# A nanobody against a helix and strand of a Spartinivicinus HPF/RaiA protein

The site on this HPF/RaiA family ribosome-associated protein from Spartinivicinus mixes oily and polar surfaces. A strand carrying I3, I5 and L7 offers backbone hydrogen bonds, while a helical face sets the acidic D21 and polar S25 among I17, L24, F28 and F32. A binder has to cover the hydrophobic side chains without leaving the polar groups buried and unpaired.

Target sequence: MNINISLRNLSDNGEIINYIDHRLSFAFARTFDKIAHASITLSNINGPKGGIDKQCQIILKPIGMRKIVVSEKQESLRQAIDQCLHRASQCLNRKVKRKQVLFRKQQQKATLHSVSLVS

Starting nanobody: QVQLQESGGGLVQAGGSLRLSCAASGSIFGIGAGGWYRQAPGKEREFVAGILLGLKIEYADSVKGRFTISRDNAKNTVYLQMNSLKPEDTAVYYCAVIPLLNLRFQGFKESDFQYWGQGTQVTVSS

The two are predicted to dock like this:
Amino acid sequence: MNINISLRNLSDNGEIINYIDHRLSFAFARTFDKIAHASITLSNINGPKGGIDKQCQIILKPIGMRKIVVSEKQESLRQAIDQCLHRASQCLNRKVKRKQVLFRKQQQKATLHSVSLVS
Amino acid sequence: QVQLQESGGGLVQAGGSLRLSCAASGSIFGIGAGGWYRQAPGKEREFVAGILLGLKIEYADSVKGRFTISRDNAKNTVYLQMNSLKPEDTAVYYCAVIPLLNLRFQGFKESDFQYWGQGTQVTVSS
Repeated sequence: MNINISLRNLSDNGEIINYIDHRLSFAFARTFDKIAHASITLSNINGPKGGIDKQCQIILKPIGMRKIVVSEKQESLRQAIDQCLHRASQCLNRKVKRKQVLFRKQQQKATLHSVSLVS
Repeated sequence: QVQLQESGGGLVQAGGSLRLSCAASGSIFGIGAGGWYRQAPGKEREFVAGILLGLKIEYADSVKGRFTISRDNAKNTVYLQMNSLKPEDTAVYYCAVIPLLNLRFQGFKESDFQYWGQGTQVTVSS
């Protein structure tokens, strides 16, 4: 897996970097081999007024599937990371499961068609 | 802007153990990938072990089962526990790091590592 992590308009003394390292380890431990590239961008948006001004964007390129793009905006960068990773992992799991179901249905149809054509 | 300091090398008898440490300091902001390489006299530098976050660990075939790489994220330190040492393990051991900030990992190739230690001598006598 190729991985890229970027900070935009944020300063960090290691705390948020250590947090995302920990969260990535849990989120992708079992799916690492199914992802070709992961890009995580953390941003502070809309300046100093406060409120919902922290953004996490995750782009996953699964092997053999279309990319997944997830974005979360929250008051806290940790909350944005948590929600973003949760949604990205759920989307990946659904795509993998749907592909497996479709593949099994195609094999079942091909098998029945082959039996019908005997002689 | 990042400095790596290796420690734990030295002279040991065959069958013995050593633990190498590689402490990263400066504007590191976390270790994304860590690696250990070694160079014996008259040979090219070779890969020993690598670790990517909590996701992947890789070993050279010659050290599998004897060496263990680990990382302490709170201390920005990479370790190499070397057990059942052989004279063939005699080399200068170098640690290498890619910071977590702007991590770009494509494999444990020497050209992918941004920062390198000065090396620590490991000598295994028979």

All structures and binding effects here come from computation, not from experiment. Residues are numbered sequentially along each chain, without an antibody numbering scheme.

The starting nanobody lays CDR3 along the strand and CDR2 across the helix, while its framework R71 and N73 pair with target D21. Each round edits the baseline, the best design so far.

## Round 1: L to K at position 53, F to Y at position 105

Binder L53 in CDR2 rests against target D21, and binder F105 in CDR3 against target I3. The variant scores far below the baseline, with no reliable binding pose. Lysine could in principle pair with D21, but R71 already does, and tyrosine brings a hydroxyl to an oily contact. Either edit could be responsible.

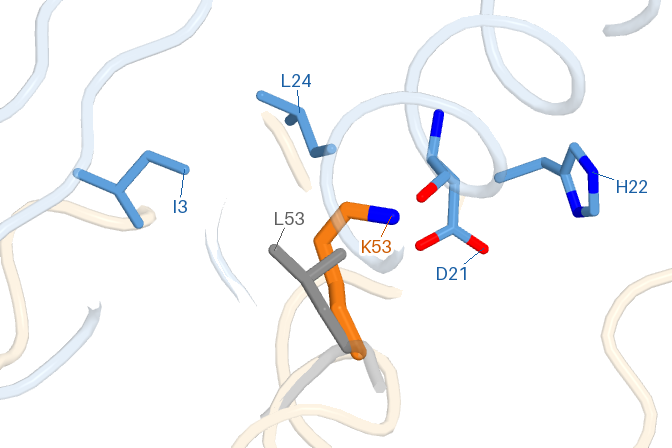
L to K at position 53, overlaid on the baseline pose near target I3, D21, H22 and L24, with the old side chain gray, the new one orange and the target blue. Each close-up shows one of several predicted models, with close polar atoms joined by dashes; the text goes by what most predictions agree on, which may be fewer bonds.

## Round 2: L to S at position 53, N to G at position 102

Binder L53 contacts target D21, while N102 in CDR3 makes a backbone-to-backbone hydrogen bond with target I5. Predicted binding is weaker. S53 hydrogen-bonds to D21 and G102 keeps the backbone pairing, but binder G54 loses its bond to target S25. The new bond may not repay the lost leucine surface, or glycine may loosen CDR3.

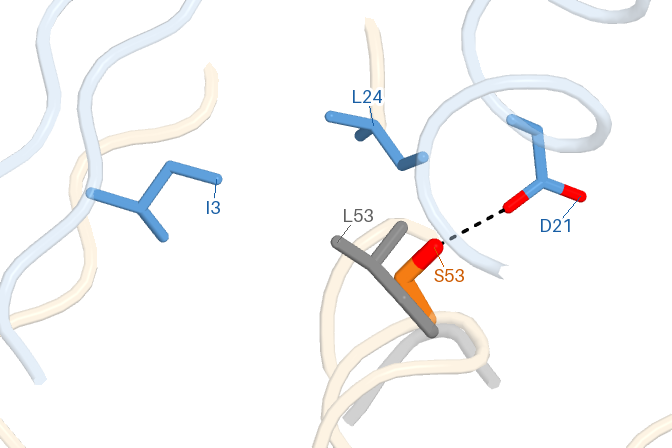
L to S at position 53, with target I3, D21 and L24.

## Round 3: G to D at position 30, G to Y at position 54

Binder G30 in CDR1 grazes target I17, and the backbone of G54 in CDR2 bonds to target S25. This is a much poorer predicted binder, with no dependable placement. A charge beside I17 or a bulky ring against the helix could each be costly.

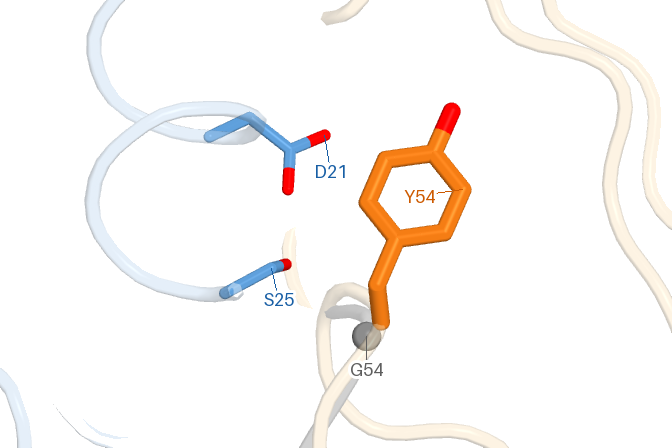
G to Y at position 54, with target D21 and S25.

## Round 4: F to R at position 29, R to I at position 104

Binder F29 in CDR1 lies against target N13, and R104 in CDR3 only brushes target I3. Predicted binding is essentially unchanged, so the baseline stays. R29 bonds to the backbone of target D12, I104 skims target M1, N2 and I3, and binder Q106 loses its contact with N2. Both positions appear to tolerate very different chemistry.

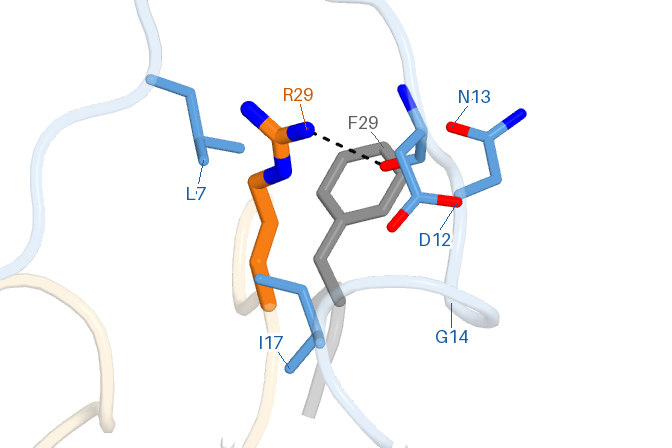
F to R at position 29, with target L7, D12, N13, G14 and I17.

## Round 5: R to P at position 104, F to Y at position 105

Both binder residues meet target I3, R104 lightly and F105 closely. Predicted binding is sharply reduced, and the pose is uncertain. Proline may distort the backbone running along the strand, although Y105 is now common to two large losses.

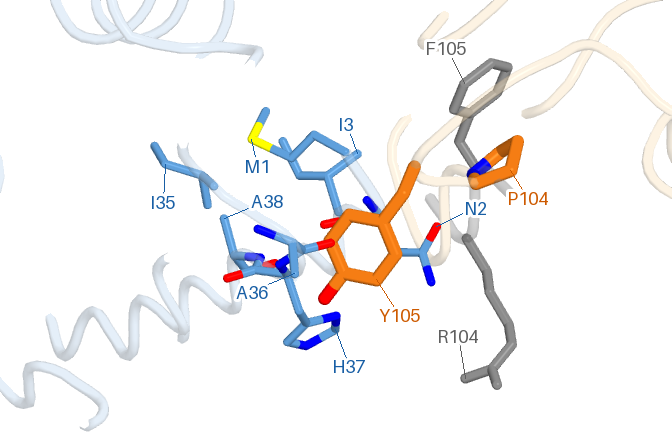
R to P at position 104 and F to Y at position 105, overlaid on the baseline pose, with target M1, N2, I3, I35, A36, H37 and A38.

## Round 6: L to Y at position 53, L to W at position 100

Binder L53 touches target D21, and L100 in CDR3 spans target I17 and D21. The pair scores far below the baseline and yields no trustworthy pose. Two larger rings may overcrowd this part of the helix.

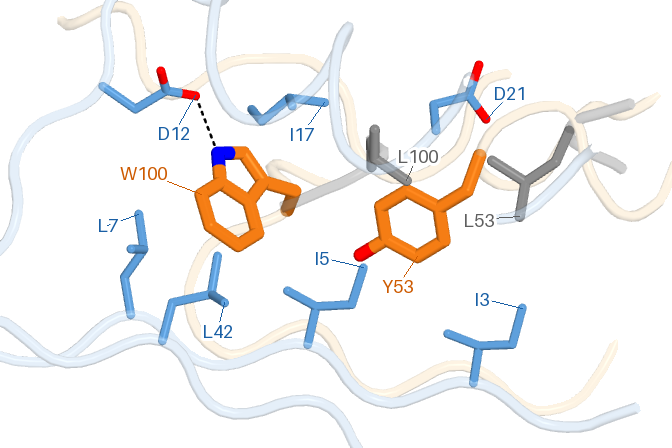
L to Y at position 53 and L to W at position 100, with target I3, I5, L7, D12, I17, D21 and L42.

## Round 7: G to A at position 54, F to S at position 105

Binder G54 bonds to target S25 through its backbone, and F105 covers target I3. Predicted binding is much weaker, with no settled pose. Alanine adds only a methyl group whereas serine removes a whole ring, so uncovering I3 is the likelier cause.

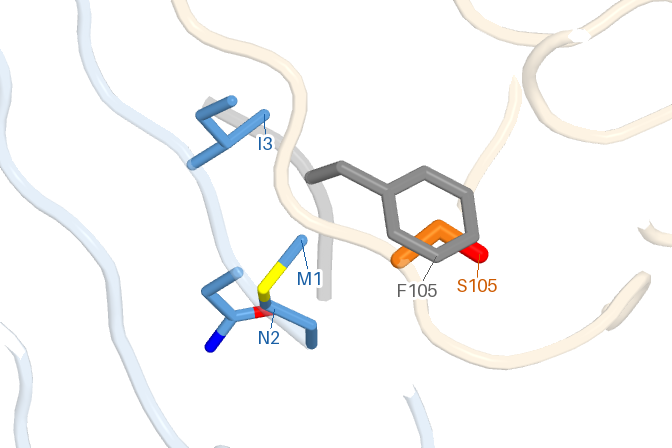
F to S at position 105, with target M1, N2 and I3.

## Round 8: G to L at position 54, Q to S at position 106

Binder G54 holds the bond to target S25, and Q106 in CDR3 leans on target N2. The variant scores about level with the baseline and is not kept. L54 retains that bond and contacts target D21, H22 and S25, and binder L55 also reaches S25. However, S106 only grazes N2, and binder N73 and L100 lose their contacts with D21. Gains and losses may cancel, but position 54 evidently need not be glycine.

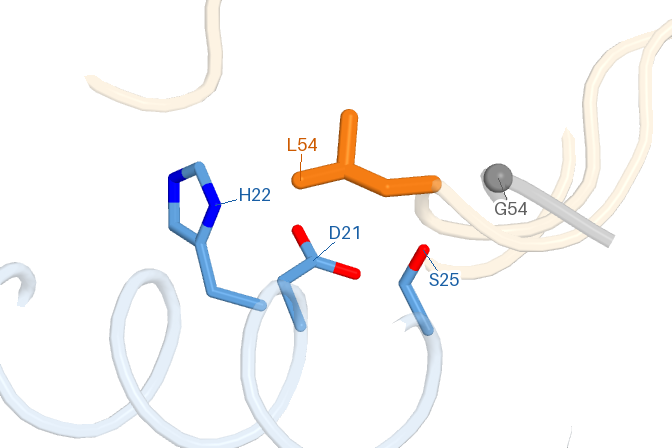
G to L at position 54, with target D21, H22 and S25.

## Round 9: F to T at position 29, L to I at position 101

Binder F29 contacts target N13, and L101 in CDR3 contacts target L7. Predicted binding hardly moves, and the baseline stands. T29 brushes target D12 and I17, while I101 keeps L7 and adds I17. Binder G54 gains a backbone bond to target D21 and L55 reaches target L24, but L100 leaves D21. Isoleucine probably preserves the hydrophobic character this spot needs.

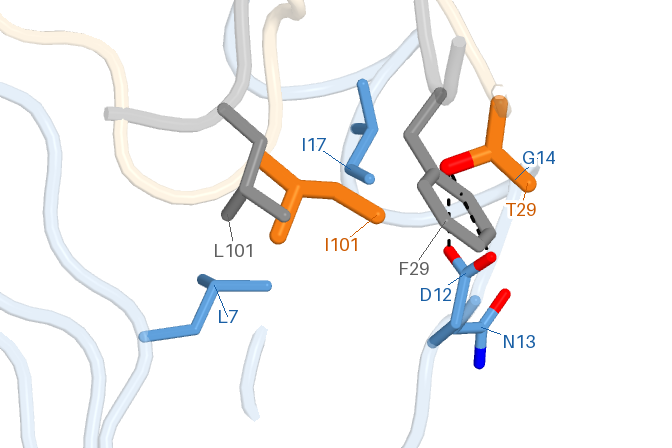
F to T at position 29 and L to I at position 101, with target L7, D12, N13, G14 and I17.

## Round 10: L to E at position 100, F to Q at position 105

Binder L100 sits against target I17 and D21, and F105 against target I3. The result is a far poorer predicted binder that cannot be placed reliably. Glutamate may be repelled by D21, and both edits make hydrophobic contacts polar.

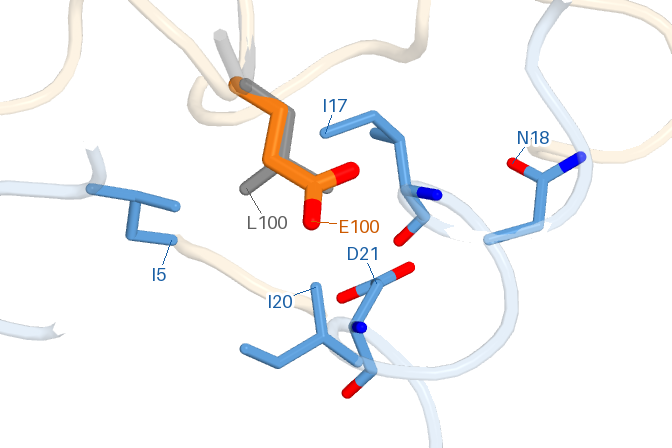
L to E at position 100, overlaid on the baseline pose, with target I5, I17, N18, I20 and D21.

## Round 11: F to S at position 29, L to G at position 53

Binder F29 meets target N13, and L53 meets target D21. Predicted binding is greatly reduced, leaving no credible pose. Position 29 has tolerated other replacements, so suspicion falls on G53, which removes a side chain and may make CDR2 too flexible.

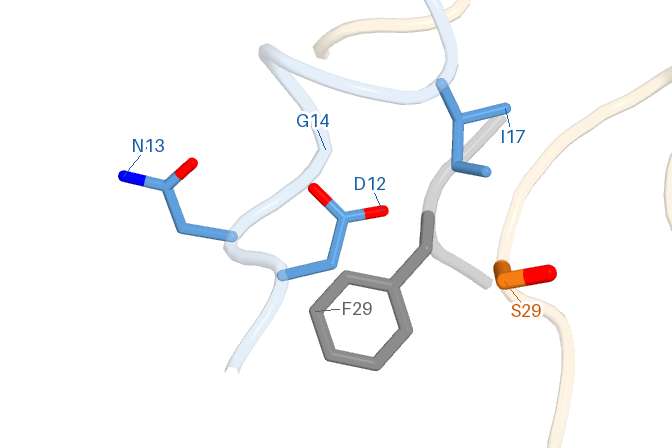
F to S at position 29, with target D12, N13, G14 and I17.

## Round 12: L to V at position 52, L to G at position 55

In CDR2, binder L52 touches target I3 and L55 touches target F28. The variant scores below the baseline. The pose shifts, with V52 meeting target F32 and G55 merely skimming target D21 and S25. Binder G54 trades its S25 bond for one to D21, N73 moves from D21 to target I17, L100 leaves D21, and binder D72 bonds to target N18. Smaller side chains may no longer hold the loop in place.

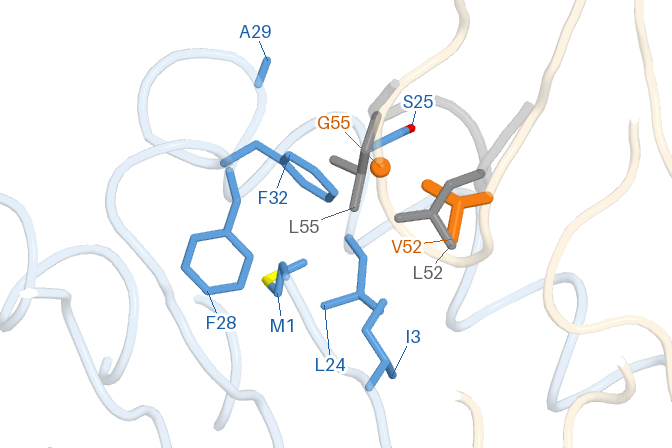
L to V at position 52 and L to G at position 55, with target M1, I3, L24, S25, F28, A29 and F32.

## Round 13: F to S at position 29, L to F at position 55

Binder F29 rests on target N13, and L55 on target F28. Predicted binding is improved, and both edits enter the baseline. F55 spreads across target M1, S25, F28 and F32. S29 hydrogen-bonds to target D12 and contacts I17, and binder L101 also reaches D12. A broad ring plausibly suits the aromatic patch and a hydroxyl the acidic loop, though neither edit is tested alone.

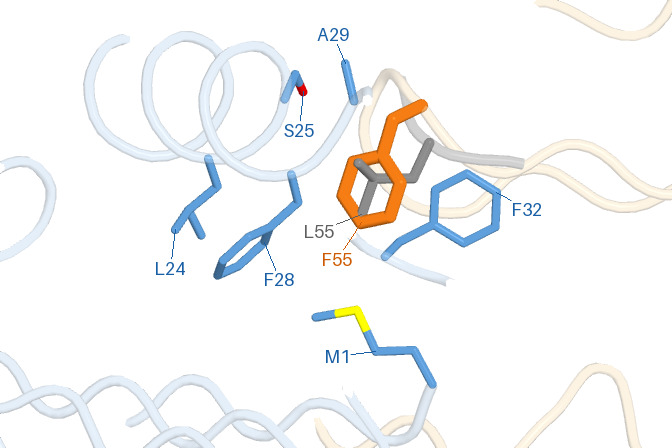
L to F at position 55, with target M1, L24, S25, F28, A29 and F32.

## Round 14: Q to N at position 106, K to R at position 109

Binder Q106 contacts target N2, while K109, also in CDR3, has no lasting target contact. Predicted binding is stronger, and both edits are carried forward. N106 still meets N2, R109 stays clear of the target, and binder F55 adds target A29. These small contact changes do not explain the gain.

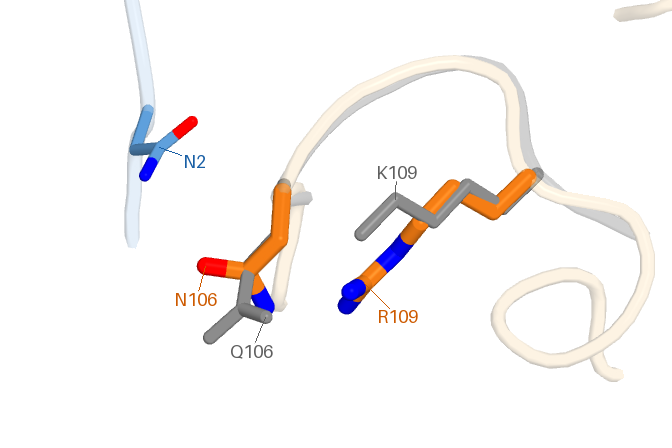
Q to N at position 106 and K to R at position 109, with target N2.

## Round 15: L to A at position 103, R to N at position 104

In this baseline, binder L103 in CDR3 both lies against target I5 and pairs with its backbone, while R104 brushes target I3 and N4. The variant is a poorer predicted binder. The A103 backbone and N104 now bond to N4. Binder L100 and L101 pick up I5, and L53 replaces L52 against I3. These contacts may not compensate for the lost pairing and leucine at position 103.

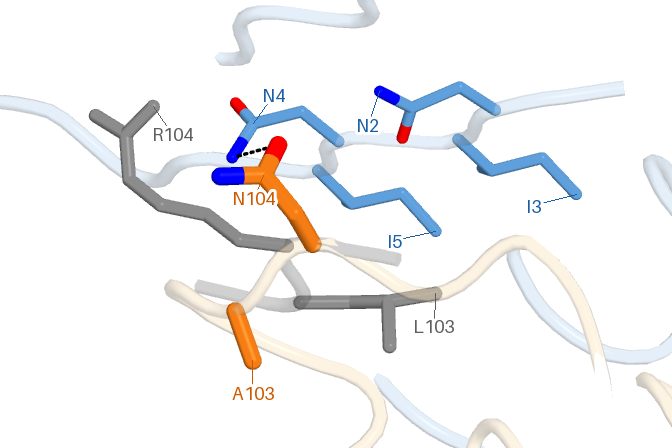
L to A at position 103 and R to N at position 104, with target N2, I3, N4 and I5.

## Round 16: F to L at position 55, L to Q at position 101

Binder F55 covers target M1, S25, F28, A29 and F32, and L101 touches target L7, D12 and I17. Predicted binding is far weaker. L55 reaches only target L24 and F32, Q101 just grazes target I5 and L7, and binder L100 gains I5. Shrinking one hydrophobic contact and making the other polar probably both contribute.

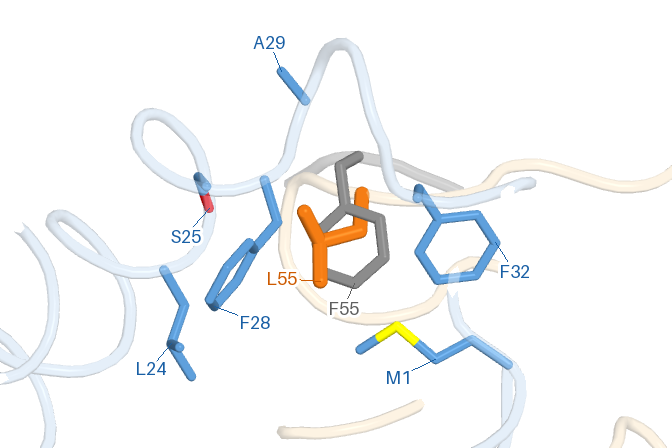
F to L at position 55, with target M1, L24, S25, F28, A29 and F32.

## What this target wants from a binder

The best design comes from round 14 and carries S29, F55, N106 and R109. It scores far above the starting nanobody, with moderate confidence in its modelled interface.

Final nanobody: QVQLQESGGGLVQAGGSLRLSCAASGSISGIGAGGWYRQAPGKEREFVAGILLGFKIEYADSVKGRFTISRDNAKNTVYLQMNSLKPEDTAVYYCAVIPLLNLRFNGFRESDFQYWGQGTQVTVSS

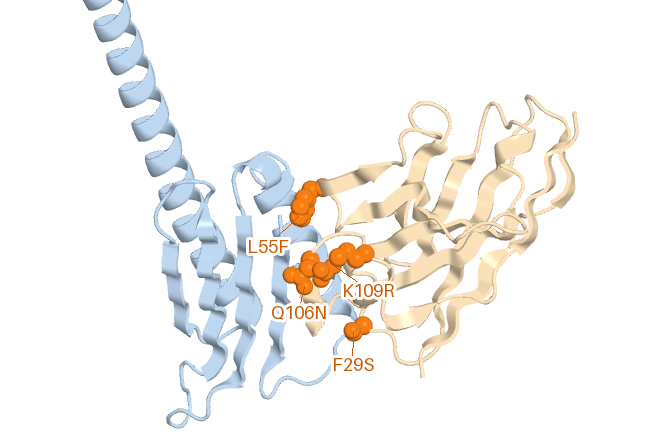
The final complex, with the target pale blue, the binder pale orange and side chains that differ from the start as orange spheres.

The predictions favor a CDR3 that pairs with the target strand, with the backbones of binder positions 102 and 103 bonded to I5 and that of 105 to I3. They also favor hydrophobic side chains here: leucine at 100 and 103, leucine or isoleucine at 101, and phenylalanine at 105. On the helix, they favor binder F55 over target F28 and F32, supported by L52, L53 and K56, with the position 54 backbone bonded to target S25 and binder R71 and N73 paired with target D21. Binder positions 29, 54, 104 and 106 allow some variety.

The predictions disfavor polar replacements at binder positions 100, 101 and 105, smaller side chains at 52, 55 and 103, and every tested departure from L53. Because all edits come in pairs, these preferences remain inferences about the individual positions.